# Side-chain requirements of a minibinder against a Sll1717-family P-loop ATPase

A surface that mixes nonpolar side chains, exposed loop backbone and charged groups poses a chemical problem: a binder must exclude water from the first without leaving the others short of partners. The site considered here, on a Sll1717-family P-loop ATPase from Lactobacillaceae, is such a surface, and a 74-residue minibinder meets it with two helices.

Target sequence: YKKLSDEKLFNLVFRSNGKRTENPFRFIVNRGFGRPRDVIQYLNLIKRTFPNEGFINYDMAKKVQSDYCSWFYNELQNEISILNRHKSIARVIDAIKKNGKVVFSYKDIDTIIKDSPDEFIDIIDLKSELKSLFTLGAIGNYERKKGHKSPIIEYSYRDGAYNPDFSKNFLVHPALKVYLSL

Starting binder sequence: MTQEERDMKELYQLLVGMIEKNMAANREIIRRAAGNEAIVAAARERIELGGELIERLAENYGRYRAAARRRRAQ

Predicted starting complex, target first:
């Protein structure tokens, strides 16, 4: 969906509450993979919960966020389940959760696996599985460059990045962050 | 029609419906506050902006549909 140049016009329906600078629509879109289906699911959850409202604000979107992120995770698991190495990939998600940080390095996860080898015995190839998660959009690359105010973030579904850069950190997708309680 | 095209149509219709609901709420404000010129003027402005937003969405969706027809013709 094309972003409107006049944010005040768009705020008519997606109403900022004055405490947050992020537009509620951008909040919703950022919890998906840029697909219309993700936005439809989120909006339908809001509509079911607040059927008589003529606008959407951040508090309404946050109210249904947990339910949306559960749906998002189920959709991600369905995509993983058709892959040959689905068990290994799913176990890497468990390692990311155990690491407990939204931003992490390859070494962070490698350390988690090596510290608990019986728990993570099903992981076949950490590098390959992280590449799969990146391609699926579950993780992105994260880099903070000296002199820059904001980090450089790349996701496969958004930025045309076909392969992860293992010399950079990774970032957990916002909806997965919520689902994993990171 | 592809699943993506069906989803895009559904999203467009959902967004238009939300704007129309907002406009209806502002028409109710005008009815209830008929004696308060400032409140009525603000509500009329919001209805006008809703119409403009619907026009922009219709233009964007029209471009999407034209592009989708070109893809199918190839």

All structures and outcomes described here are predicted by a model, and none comes from experiment. Mutations are always in the binder, and each design is compared with its parent, the best design up to that point.

## Met18Val

Met18, in helix 1, lies against target Val13, Phe14, Leu43 and Ile56. Valine is expected to make little difference, and the parent stays. It reaches only Val13 and Ile56, so methionine's additional contacts seem to contribute little.

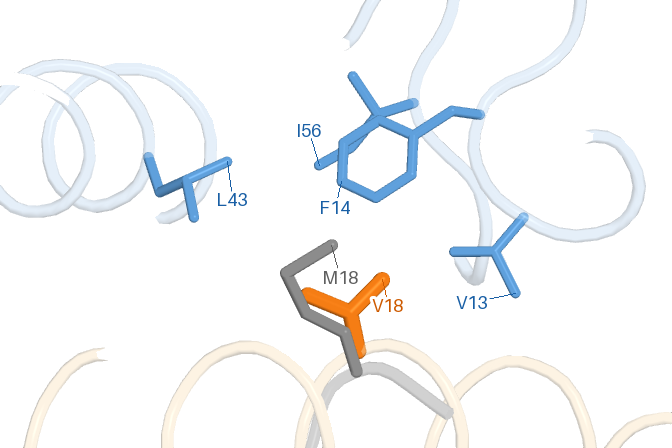
Met18Val beside target Val13, Phe14, Leu43 and Ile56, with the old side chain gray, the new one orange and target residues blue. Throughout, dashed lines are the polar contacts of just the one model drawn; some don't hold up in repeat predictions, and the text doesn't count them.

## Arg46Tyr/Leu49Glu

In helix 2, Arg46 rests on target Leu12 and Leu49 on target Leu9. The pair is expected to hurt and is dropped. No reliable pose emerges. A carboxylate facing leucine is a plausible cost, but either mutation could be responsible.

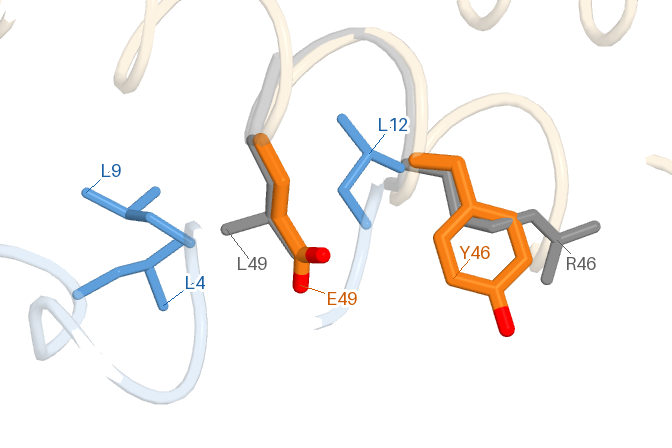
Arg46Tyr/Leu49Glu near target Leu4, Leu9 and Leu12.

## Asp7Gln/Leu14Asn

In helix 1, Asp7 grazes target Pro36, Arg37 and Ile40, while Leu14 meets target Leu43 and Lys47. Replacing both is expected to hurt, so the parent stands. The binder can no longer be placed with confidence, perhaps because it loses a charge and a nonpolar contact together.

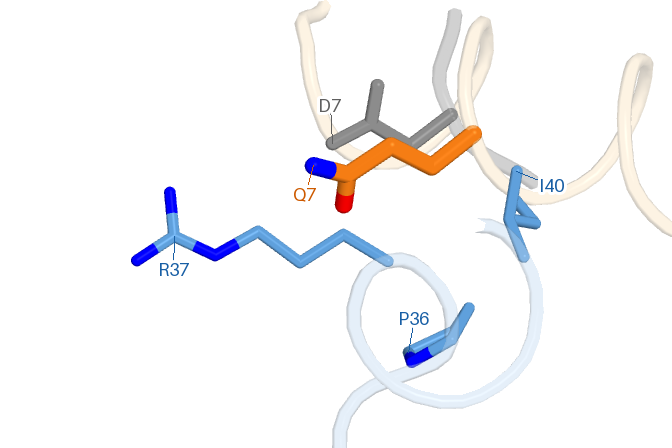
Asp7Gln beside target Pro36, Arg37 and Ile40.

## Gln3Asp/Arg56Tyr

Gln3, early in helix 1, has no lasting target contact, whereas Arg56 in helix 2 touches target Leu9. These mutations are expected to hurt and are set aside. The resulting pose is too uncertain to suggest a cause.

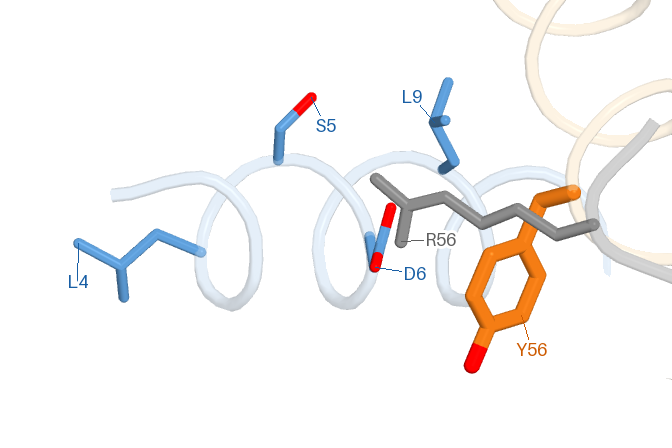
Arg56Tyr near target Leu4, Ser5, Asp6 and Leu9.

## Asn22Phe

Asn22, in helix 1, hydrogen-bonds to the backbone of target Leu12 and Gly54 and leans on Leu12. Phenylalanine is expected neither to help nor to hurt, and asparagine is retained. The ring covers target Leu12 and Val13, so nonpolar burial may compensate for the lost hydrogen bonds.

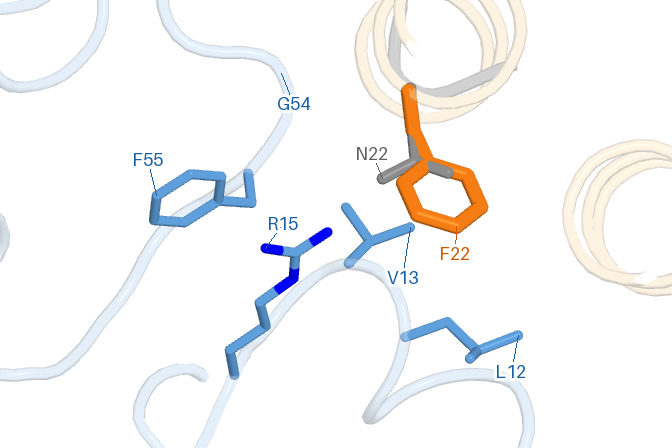
Asn22Phe among target Leu12, Val13, Arg15, Gly54 and Phe55.

## Glu52Leu

Glu52, in helix 2, sits against target Leu9. Leucine is expected to help, and this design becomes the parent. Leu52 keeps that contact and adds target Tyr1; elsewhere, binder Asn22 settles against target Gly54 and binder Arg56 leaves Leu9. A hydrocarbon probably suits this patch better than a carboxylate, which is costly to remove from water.

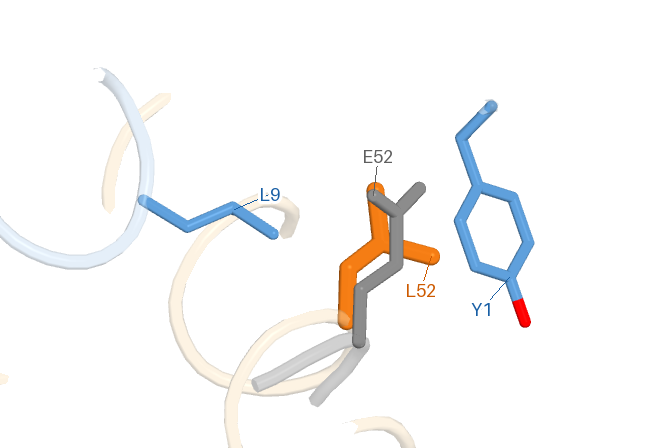
Glu52Leu beside target Tyr1 and Leu9.

## Met8Ile

Met8, in helix 1, covers target Pro36. The change to isoleucine is expected to hurt and is not kept. Ile8 still touches Pro36, so the contacts leave the result unexplained, although a flexible, unbranched chain may fit the proline ring better.

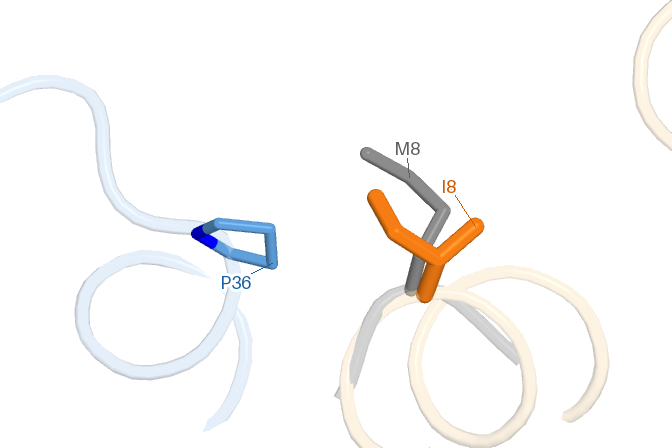
Met8Ile beside target Pro36.

## Met18Leu

Met18 contacts target Val13, Phe14, Leu43 and Ile56 in the parent. Leucine is expected to help greatly and is carried forward. It retains Val13, Phe14 and Ile56 and exchanges Leu43 for the target's loop residues Gly54 and Phe55. The gain comes even though binder Leu14 loses target Leu43 and Lys47, and binder Lys21 loses target Asn52. Shape is the likely reason: leucine branches farther from the backbone than valine and may fill the space beside the loop more closely than linear methionine.

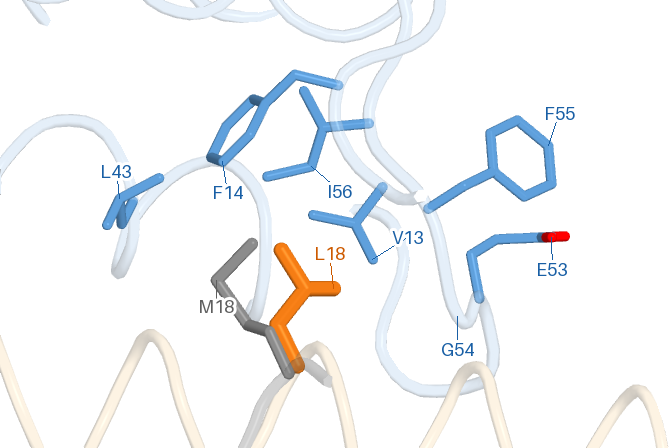
Met18Leu among target Val13, Phe14, Leu43, Gly54, Phe55 and Ile56.

## Arg46Val

Arg46 extends from helix 2 to target Leu12. Shortening it to valine is expected to hurt badly, and arginine stays. Val46 still meets Leu12, but binder Leu18 loses target Phe14 and Phe55. A short, β-branched residue, poorly suited to helices, may alter how the whole binder sits.

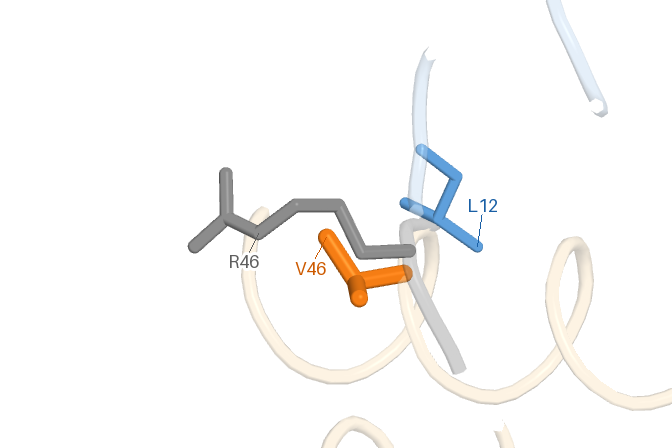
Arg46Val beside target Leu12.

## Leu18Phe

Leu18 nestles among target Val13, Phe14, Gly54, Phe55 and Ile56. An aromatic ring here is expected to hurt, so leucine remains. Phe18 keeps only Ile56 and turns to target Leu43 and Lys47, suggesting that it is too bulky for the space leucine occupies.

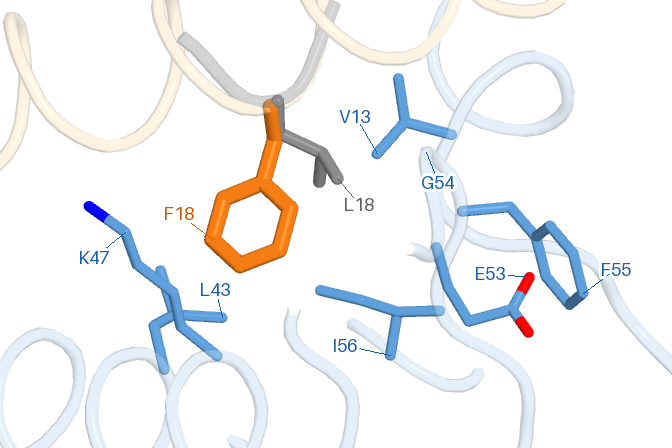
Leu18Phe among target Val13, Leu43, Lys47, Gly54, Phe55 and Ile56.

## Asn22Asp

Asn22 now touches target Gly54 and hydrogen-bonds to its backbone. Aspartate is expected to hurt severely and is rejected. Asp22 stays against Gly54 and forms a salt bridge with target Arg15, but the hydrogen bond disappears. Binder Arg46 also comes close to the like-charged Arg15, and binder Leu18 loses target Val13, Phe14 and Phe55. Since phenylalanine is tolerated without the hydrogen bond in an earlier parent, the new charge and accompanying rearrangement are the likelier cause.

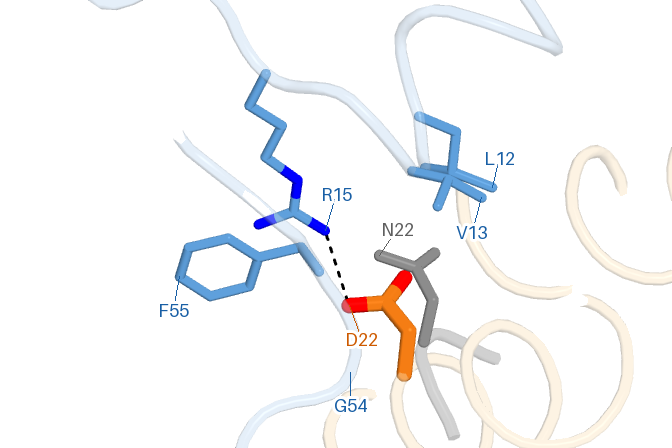
Asn22Asp among target Leu12, Val13, Arg15, Gly54 and Phe55.

## Glu45Trp/Arg46Met

Of these helix 2 neighbours, Glu45 has no persistent target partner and Arg46 lies on target Leu12. Together the mutations are expected to hurt, and neither is kept. Trp45 gains no stable contact and Met46 still touches Leu12, so the contacts offer no explanation.

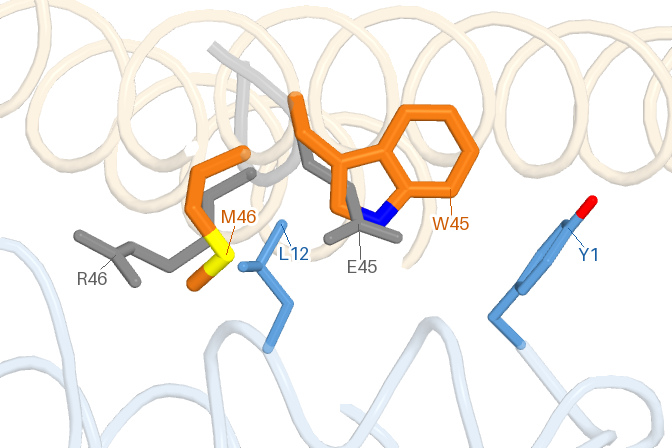
Glu45Trp/Arg46Met near target Tyr1 and Leu12.

## Asp7Asn

In this parent, Asp7 forms a salt bridge with target Arg37. Its amide counterpart is expected to hurt greatly, and aspartate is retained. The design has no dependable pose. Because asparagine preserves size while removing charge, attraction to Arg37 probably helps to position helix 1.

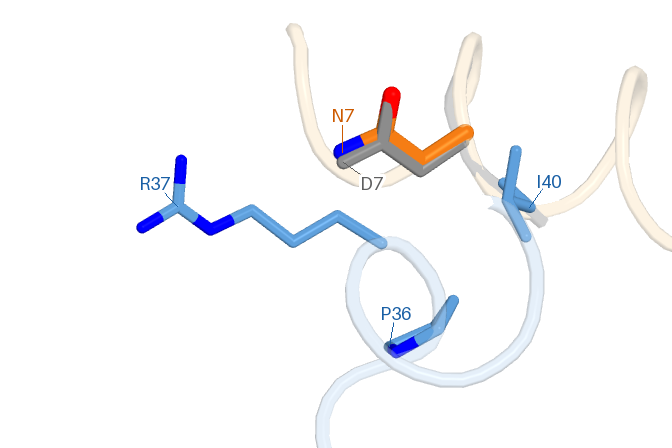
Asp7Asn beside target Pro36, Arg37 and Ile40.

## Ile19Thr/Asn60Tyr

Ile19, in helix 1, contacts target Val13, while Asn60, in helix 2, has no regular partner on the target. This combination is expected to help and gives the new parent. Thr19 only brushes Val13, but Tyr60 lies against target Asp6 and hydrogen-bonds to it. Binder Leu14 regains target Leu43, and binder Leu53 reaches Val13. Tyrosine's longer reach is a plausible benefit, although neither mutation is tested alone.

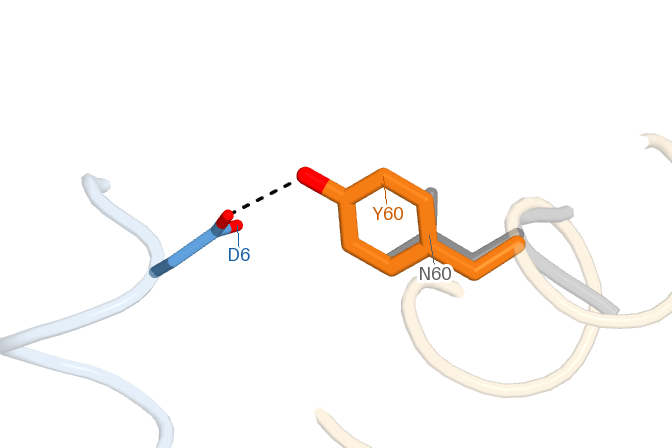
Asn60Tyr beside target Asp6.

## Gln13Glu

Gln13, in helix 1, makes no sustained contact with the target. No appreciable change is expected from glutamate, and the parent stands. Glu13 also finds no target partner, so its charge probably remains in solvent.

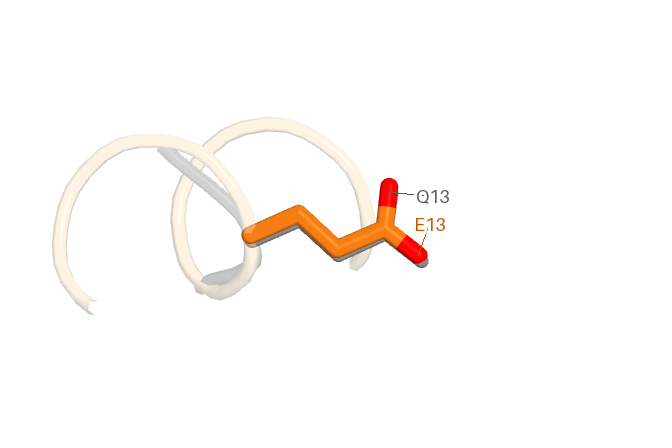
Gln13Glu, with no target residue near enough to draw.

## Leu14Pro/Leu49Phe

Leu14 lies against target Ile40 and Leu43, and Leu49 against target Leu12. The double mutation is expected to hurt severely and is discarded. No trustworthy pose results. Proline lacks a backbone amide hydrogen and may disrupt helix 1, but crowding by Phe49 cannot be excluded.

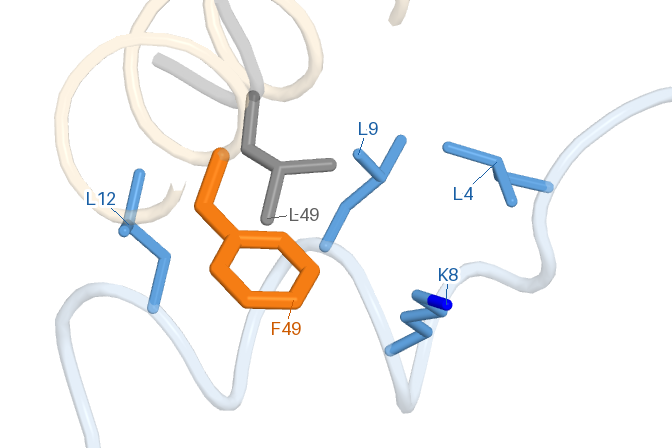
Leu49Phe, laid onto the parent's pose, near target Leu4, Lys8, Leu9 and Leu12.

## Ile29Ala/Asn36Asp

Neither Ile29 in helix 1 nor Asn36 in the binder's loop steadily touches the target. The expected effect is about neutral, and the pair is not adopted. Both new residues also stay off the interface, which probably explains the tolerance.

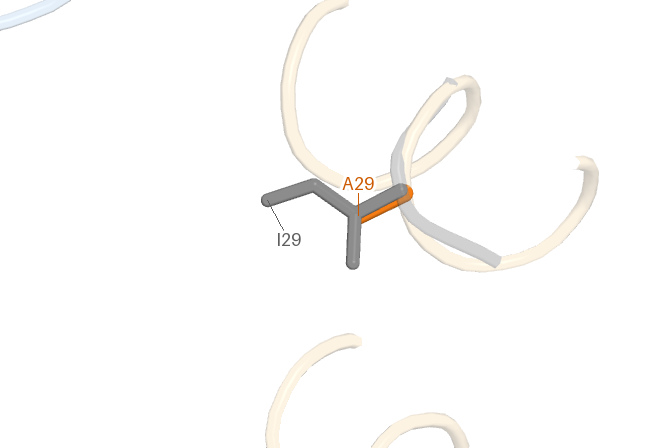
Ile29Ala, with no target residue close enough to show.

## Asp7Ile/Glu59Trp

Here Asp7 only skims target Pro36, Arg37 and Ile40, while Glu59, in helix 2, forms a salt bridge with target Lys3. Exchanging both acids for nonpolar residues is expected to hurt greatly, so the parent is kept. The binder's placement becomes uncertain. Lost attraction to Arg37 and Lys3 is a reasonable inference, consistent with Asp7Asn, but the two contributions cannot be separated.

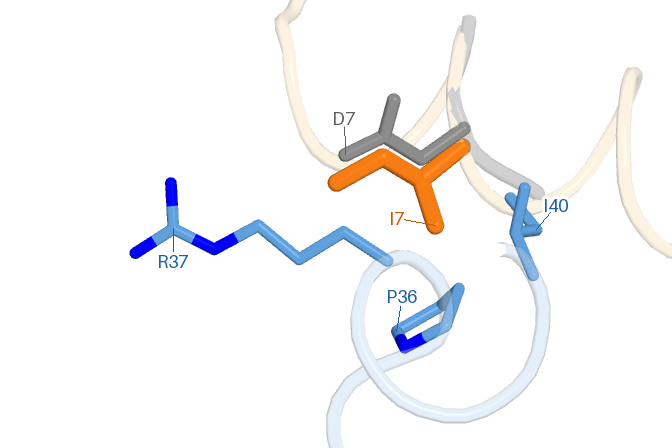
Asp7Ile, laid onto the parent's pose, beside target Pro36, Arg37 and Ile40.

## Met18Leu/Ile19Thr/Glu52Leu/Asn60Tyr

The best design carries these four mutations. It is predicted to be far better than the start, and its interface is modelled with confidence.

Final binder sequence: MTQEERDMKELYQLLVGLTEKNMAANREIIRRAAGNEAIVAAARERIELGGLLIERLAEYYGRYRAAARRRRAQ

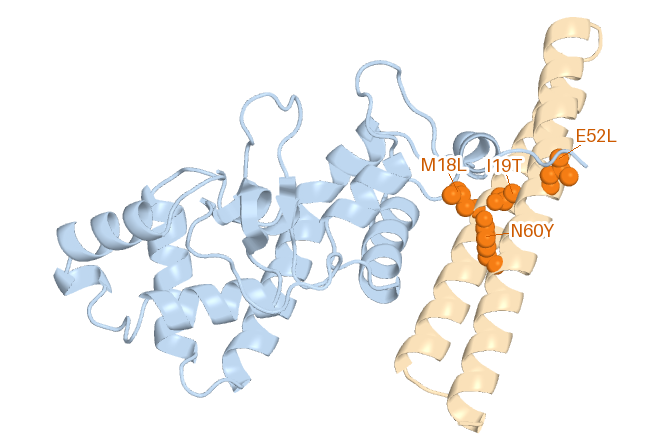
The final complex, with the target pale blue, the binder pale orange and side chains that differ from the start as orange spheres.

The predictions favor a closely fitted nonpolar face with polar partners at its edges. On binder helix 1, position 18 prefers leucine to valine, methionine or phenylalanine, linking target Val13 and Phe14 with the loop from Gly54 to Ile56. Binder Met8, preferred to isoleucine, joins Leu11, Leu14 and Leu15 in covering target Phe14, Pro36, Val39, Ile40 and Leu43. On helix 2, Leu49, Leu53 and Leu57 cover target Leu9, Phe10, Leu12 and Val13. Leucine is also favored over glutamate at binder position 52, though it is not among the final model's steady contacts.

At the edges, the predictions favor a binder with aspartate at 7 near target Arg37, arginine at 46 against target Leu12, and an uncharged residue such as asparagine at 22. Binder Arg56 and Tyr60 engage target Asp6, and Glu59 pairs with target Lys3, although these positions are tested only in double mutations. The changes to avoid are removing the charge at 7, introducing an acid at 22, shortening 46 to valine and, less certainly, placing proline or polar residues in the leucine face.